Reshaping a minibinder against a bacterial GST C-terminal domain

A tryptophan sits among histidines and a phenylalanine at one end of a largely helical site on the target, a bacterial GST C-terminal domain-containing protein. A 76-residue minibinder lies across this site with its first and third helices. Every structure and outcome here is a computed prediction, with no laboratory measurement behind it.

The target sequence is: MERYHLQEWLNFITAELHKQFSPLFQSTTPAEYKETLKEKIGQRFDWVGHQLKGKDYLMGSTFTVADAYLFTMLTWTKHVGIDLARWPVLTAYQARVAARPKVREAMIAEGLIKQSDRVTA

The binder starts as: SSSSDSDERLELFAEVAELFAEIIQDIENGNLEAAEESIKEIASRMSDEDDPEIKKMLKAMIALLKEIIEERRRRR

Predicted complex (target, then binder):
Amino acid sequence: MERYHLQEWLNFITAELHKQFSPLFQSTTPAEYKETLKEKIGQRFDWVGHQLKGKDYLMGSTFTVADAYLFTMLTWTKHVGIDLARWPVLTAYQARVAARPKVREAMIAEGLIKQSDRVTA
Amino acid sequence: SSSSDSDERLELFAEVAELFAEIIQDIENGNLEAAEESIKEIASRMSDEDDPEIKKMLKAMIALLKEIIEERRRRR
Repeated sequence: MERYHLQEWLNFITAELHKQFSPLFQSTTPAEYKETLKEKIGQRFDWVGHQLKGKDYLMGSTFTVADAYLFTMLTWTKHVGIDLARWPVLTAYQARVAARPKVREAMIAEGLIKQSDRVTA
Repeated sequence: SSSSDSDERLELFAEVAELFAEIIQDIENGNLEAAEESIKEIASRMSDEDDPEIKKMLKAMIALLKEIIEERRRRR
């Protein structure tokens, strides 16, 4: 049962998020079409936010590959002109995934937790 | 003086997106060694990146995928 639900999440993220994001990364995509894609992604974010209410992760309390995939899609929003703050549940979810100990350990090992004050010349 | 730094960044995200999709598919198919090789490619692109916010994003993605691979190997 859980594998069946996981596969449904992976299929959804692939078809309804990732494939809709891909043309947003291309400058040659017509602006009207980009706006249509953003509207579709927004509707999918509405639905995902509702599914996440009362759950830490897509499958409940267990982090899975579906969450890694969704997290990636959410990190791309600011690079394609989608303001994730419009979906508070997803904003909180993104922060929750980013706060996982394995992510923090990787950041510390690379020296990335410390804020950079570097000035470019 | 027109710069296209935003075009390079979009191209990076498109390339990383393709690698990420391959990694997910490999993990689901049990091809964990292939997934790890693709993670190394993302790590190589991260080491070339100067923007600390993009490096944080890529490092988080890598850490999450490695965590999942570790769990899959423990279940064997």

Edits always name binder residues. Each candidate is compared with the parent sequence, the best design up to that point.

The binder's F13, in the first helix, rests against the target's F25, W76 and H79, while its A60, in the third, touches target F71. Is F13W/A60W predicted to bind more tightly or more loosely than the parent sequence? More loosely. W13 keeps the same partners. W60 adds target A98, V103 and M107, but the binder's K56 and K59 lose hold of M107. The large ring may displace its neighbors, though neither edit is tested alone.

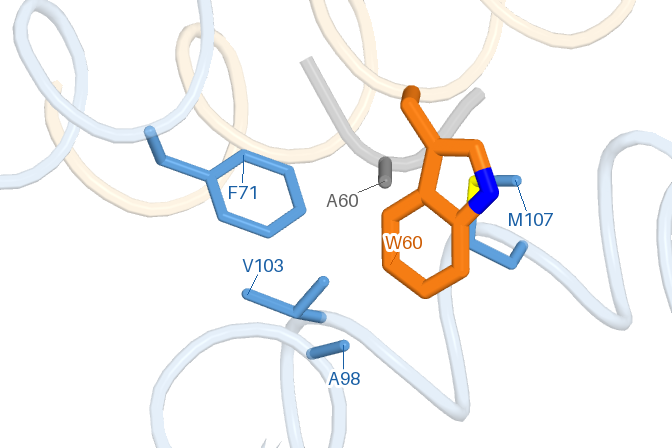
A60W beside target F71, A98, V103 and M107, with the old side chain gray, the new one orange and target residues blue. The close-ups each come from a single predicted structure, whose polar contacts are dashed; the text follows the consensus of the predictions, so the two can differ.

Consider L64V, at a third-helix leucine nestled among the target's F63, A68, F71, V97 and V103. Does it raise, lower or preserve predicted binding? It lowers it. Valine no longer reaches target F63 or V97, so the shorter side chain probably leaves this hydrophobic pocket underfilled.

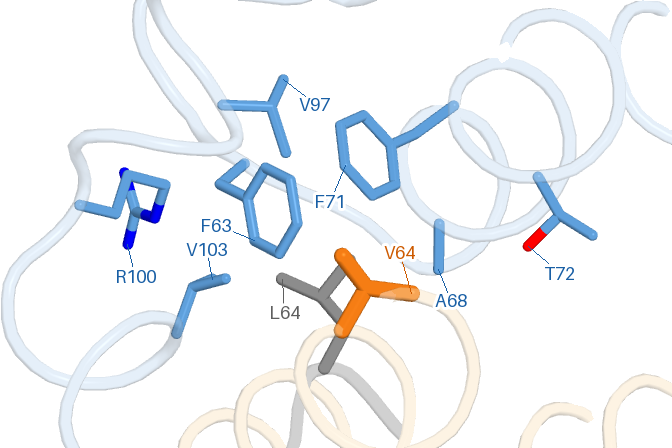
L64V among target F63, A68, F71, T72, V97, R100 and V103.

Is A60L, at the alanine facing target F71, a gain-of-affinity edit? No, predicted affinity falls. Leucine adds the target's M107 and L112, but the binder shifts, separating its F13 from target H79 and its F20 from target A68. A branched side chain here may be hard to accommodate without moving the rest of the interface.

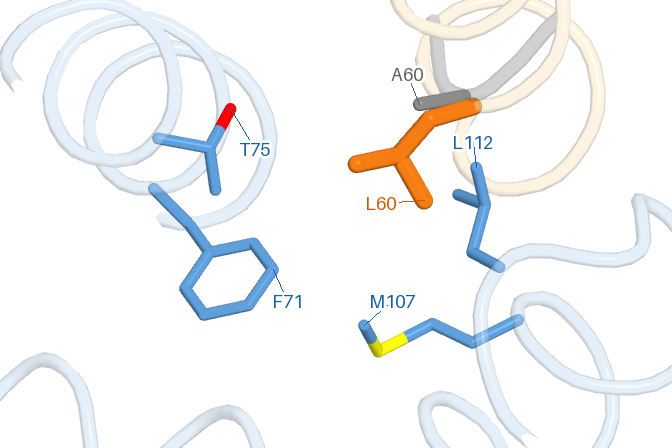
A60L with target F71, T75, M107 and L112, the old binder laid onto the new pose.

The binder's E70, late in the third helix, forms a salt bridge with target K102. What does E70F do to affinity? It lowers it in the model. The phenylalanine finds no lasting partner on the target, so the edit appears to give up a charge pair for nothing.

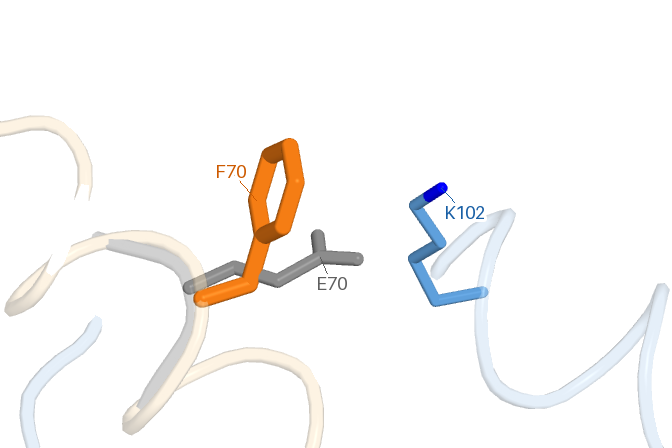
E70F near target K102.

The binder's L10, early in the first helix, leans on target F25. After L10Q, does the binder hold on more or less avidly? Less avidly, the prediction suggests. Glutamine still meets F25 and adds target S22 and Q26, while the binder's A17 loses target W76 and its K56 loses target L112. A polar amide is probably a poorer partner than leucine for an aromatic ring.

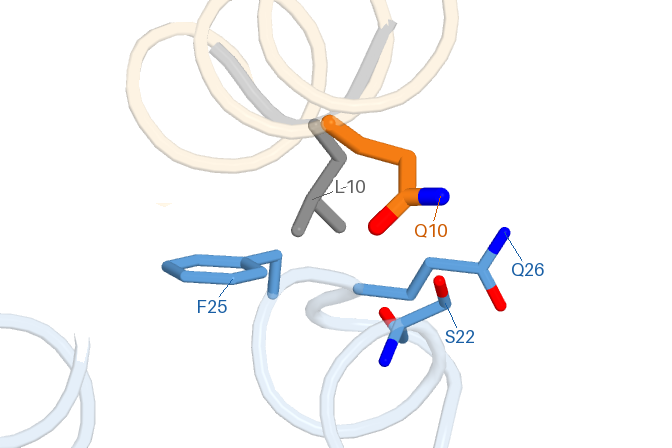
L10Q with target S22, F25 and Q26, the old binder laid onto the new pose.

Midway along the first helix, the binder's A17 presses against target H18 and W76. Would A17G bind more tightly or more loosely? Far more tightly, by prediction, and it becomes the parent sequence. Glycine only grazes those rings, while the binder's L10 gains target Q26 and its I54 gains target H79. Glycine usually costs helix stability, but removing the methyl group may let the helices settle better against the target. The contacts alone do not explain so large a gain.

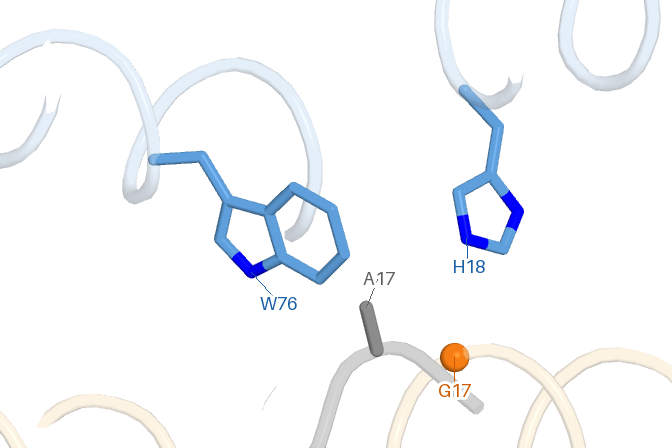
A17G next to target H18 and W76.

Consider E67D, where the third-helix glutamate forms a salt bridge with target R100 and lies against K102. Is binding raised, lowered or preserved? The model has it lowered. Aspartate keeps both interactions, so the contacts offer no explanation, although a shorter reach or aspartate's weaker preference for helices could contribute.

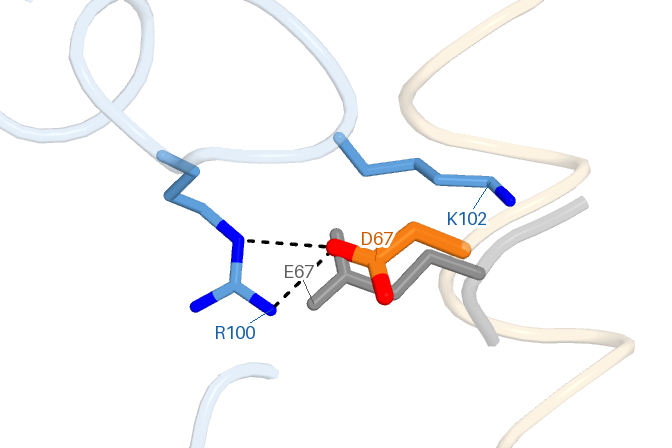
E67D with target R100 and K102.

The binder's M61, in the third helix, touches target T72. Does M61N bring a gain in affinity? No, predicted affinity is about the same, and methionine stays. Asparagine keeps the contact and forms a hydrogen bond with T72, which may offset the loss of nonpolar surface.

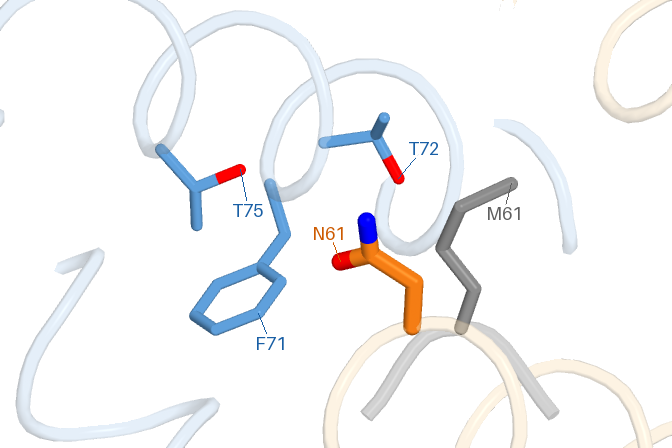
M61N near target F71, T72 and T75.

The binder's F20, in the first helix, covers target A68, Y69 and T72, and its I68, in the third, meets target F63 and V65. What does F20Y/I68R do to affinity? It lowers the predicted affinity sharply. Y20 forms hydrogen bonds with target T72 and the backbone of A68, and R68 forms one with the backbone of target F63. Elsewhere, the binder's F13 loses target W76, and its E53 loses a salt bridge to target K78. Burying polar groups may cost more than the new bonds repay, but the blame cannot be divided between the edits.

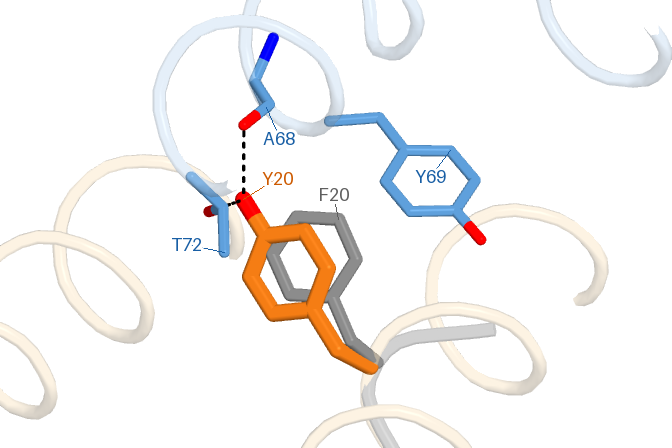
F20Y against target A68, Y69 and T72.

After I68Y alone, replacing the isoleucine beside target F63 and V65, is binding more or less avid? Less avid, it seems from the model. Tyrosine trades F63 for target T64, and the binder's R72 comes close to the target's R3, a like charge. This corner may have little room for a bulky side chain.

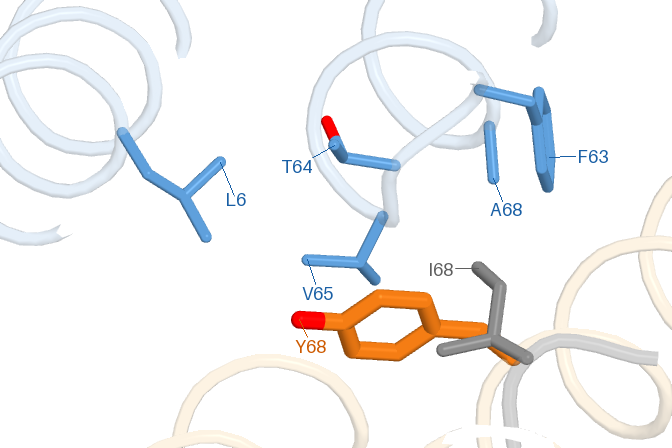
I68Y with target L6, F63, T64, V65 and A68.

The binder's F13 still lies among target F25, W76 and H79. Does F13I bind more tightly or more loosely than the parent sequence? It is predicted to bind more tightly, and the edit is carried forward. Isoleucine keeps the same partners, while the binder's A14 gains target F25 and its L10 exchanges target Q26 for H79. A more compact hydrophobe plausibly lets this stretch of helix sit closer to the rings.

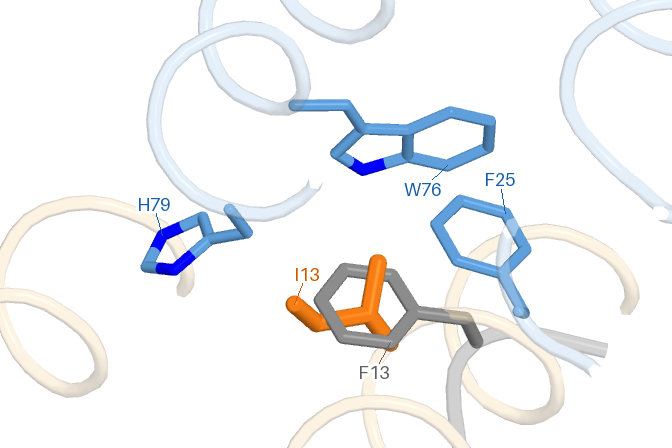
F13I among target F25, W76 and H79.

Consider M61N/I68A, changing the methionine at target T72 and the isoleucine at target F63 and V65. Does the pair raise, lower or preserve binding? Predicted binding is roughly preserved, and the parent sequence stands. N61 again bonds to T72, and the new alanine touches only V65. The binder's F20 loses its target contacts, while its E18 bonds to target H18 and its I27 reaches V65. These gains and losses may cancel.

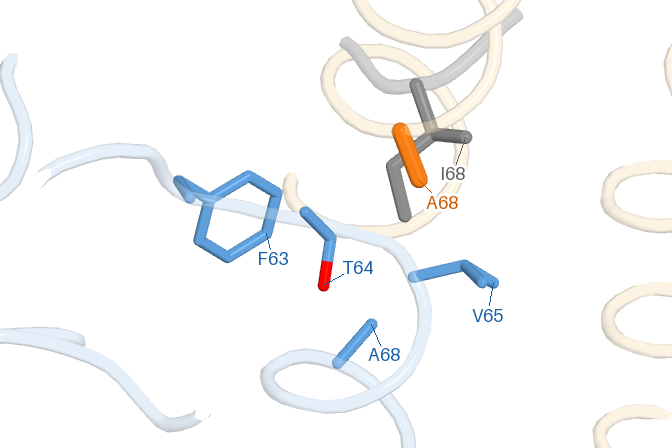
I68A beside target F63, T64, V65 and A68.

The binder's R9, in the first helix, just brushes target H79, and its M61 rests on target T72. Is R9F/M61F a gain-of-affinity pair? No, predicted affinity drops steeply. F9 settles against H79, and F61 adds target A68. However, the binder's L10 and I13 lose H79, and its M57 loses target T75. Either new ring, or both, may be crowding out existing contacts.

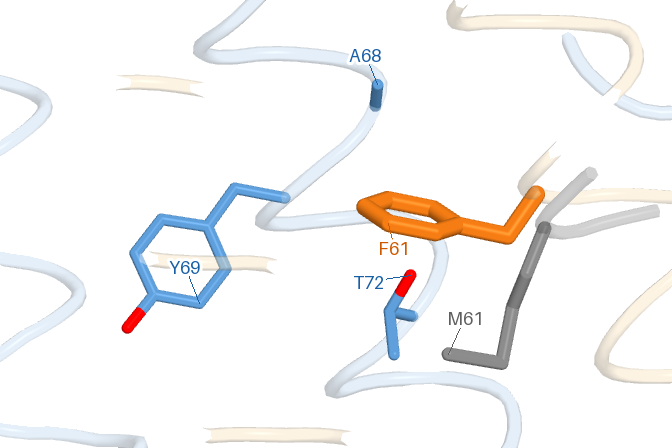
M61F with target A68, Y69 and T72.

The binder's A60 still faces target F71. What does A60L do to affinity now that the parent sequence carries G17 and I13? It lowers it again in the prediction. Leucine reaches target M107, but the binder's M57 loses target T75 and its L64 loses target V97. As before, leucine seems to gain locally at the expense of other positions.

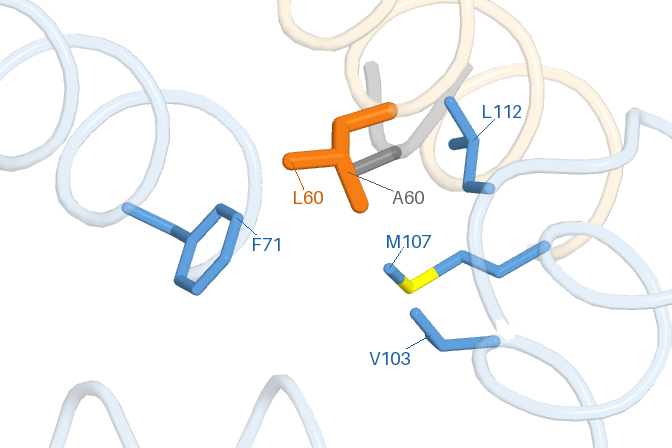
A60L with target F71, V103, M107 and L112.

The binder's F20 spans target A68, Y69 and T72. Its K59, in the third helix, lies along target A106 and M107 and forms a salt bridge with E110. After F20V/K59Q, is binding more or less avid? More avid, according to the model, and both edits enter the parent sequence. V20 touches only T72, while the binder's A21 gains target Y69 and its E18 bonds to target H18. Q59 gives up the salt bridge but keeps the neighboring contacts and adds target L112. A smaller residue at 20 may let the first helix approach more closely, though either edit could account for the gain.

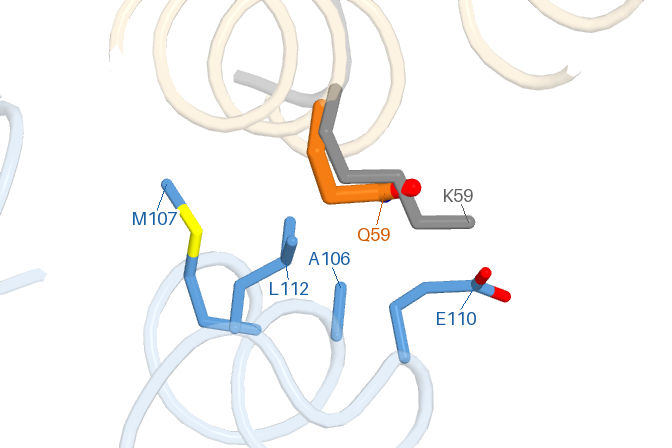
K59Q along target A106, M107, E110 and L112.

With those edits in place, the binder's M61 still touches target T72. Would M61N now bind more tightly or more loosely? Neither; it is expected to bind about as well, and it is not kept. The hydrogen bond to T72 reappears and again looks like an even trade for methionine's nonpolar contact.

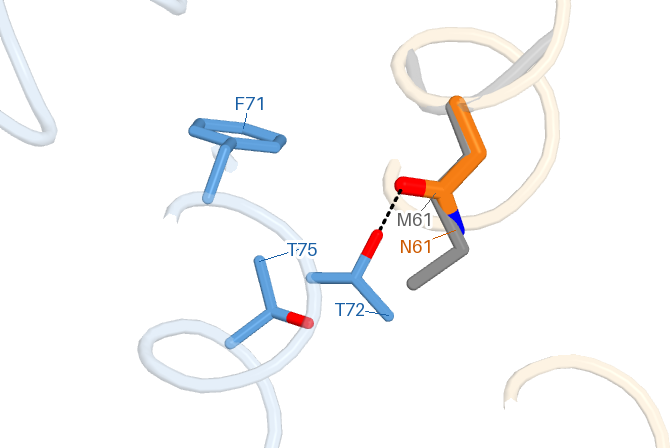
M61N in the updated parent sequence, near target F71, T72 and T75.

Consider A60E, at the alanine against target F71. Does it raise, lower or preserve binding? It roughly preserves it in the model, so alanine remains. Glutamate also reaches target V103 and M107. Its flexible chain, unbranched near the backbone, may fit where leucine does not, so size alone is unlikely to govern this position, although the parent sequence has also changed.

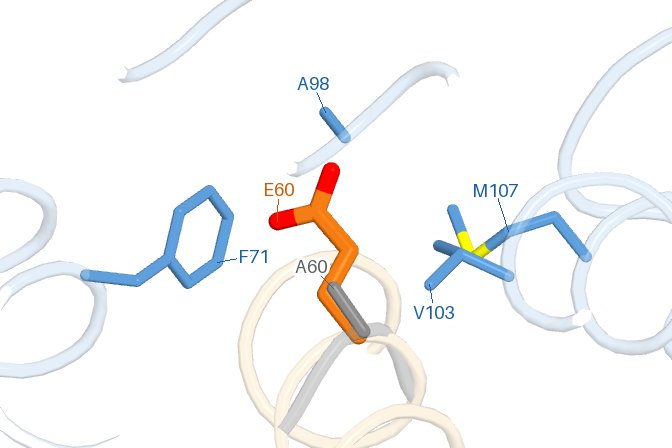
A60E with target F71, A98, V103 and M107.

In the first helix, the binder's G17 skims target H18 and W76, and its E28 touches target V65. Does G17T/E28I yield a gain in affinity? No, predicted affinity is essentially unchanged, and neither edit is kept. T17 contacts target H18 and M73 and forms a hydrogen bond with W76. I28 adds the target's L10 and a backbone hydrogen bond to target R3, while the binder's own L10 loses target H79. Position 17 can apparently hold a side chain, perhaps because the hydrogen bond pays for its bulk, though I28 could be masking a loss.

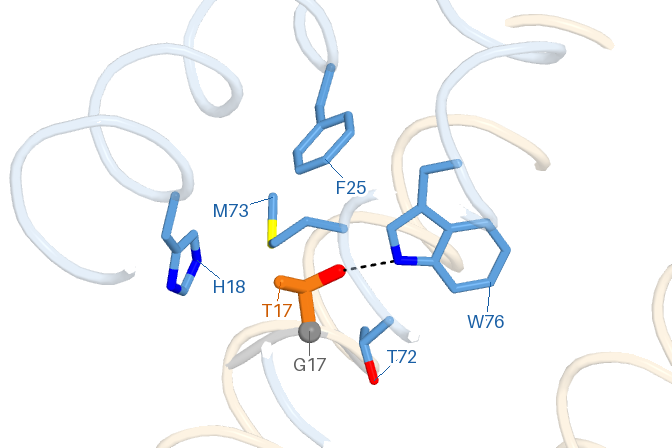
G17T among target H18, F25, T72, M73 and W76.

The best design overall carries F13I/A17G/F20V/K59Q. It ranks far above the start, and its interface is predicted with confidence.

Its sequence is: SSSSDSDERLELIAEVGELVAEIIQDIENGNLEAAEESIKEIASRMSDEDDPEIKKMLQAMIALLKEIIEERRRRR

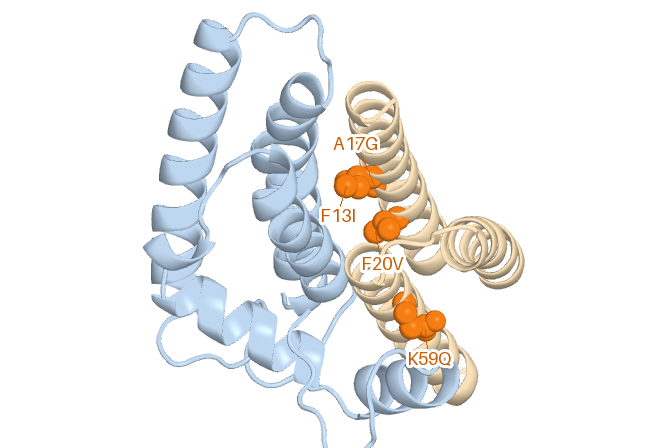
The final complex, with the target pale blue, the binder pale orange and the side chains that differ from the start as orange spheres.

For this target, the predictions favor a first helix with modest side chains. Facing the target's H18, F25, W76 and H79, they favor leucine over glutamine at binder position 10, isoleucine over phenylalanine at 13, and glycine over alanine at 17. Threonine at 17 is tolerated alongside E28I. Valine at 20, facing target T72, is favored in combination with glutamine at 59.

On the third helix, they favor leucine at binder position 64 to fill the pocket around target F63, F71, V97 and V103, with glutamates at 67 and 70 to pair with target R100 and K102. Position 60 accepts alanine or glutamate, and 61 accepts methionine or asparagine. Isoleucine suits 68, where alanine is also tolerated alongside M61N.

The predictions argue against shortening the binder's L64 or E67, removing the charge at 70, or placing leucine at 60. They also discourage added bulk in the form of aromatic rings, since every candidate that introduces one fares worse, though several of those carry a second edit. Extra contacts and hydrogen bonds do not by themselves improve predicted binding, particularly when neighboring residues lose their own hold on the target.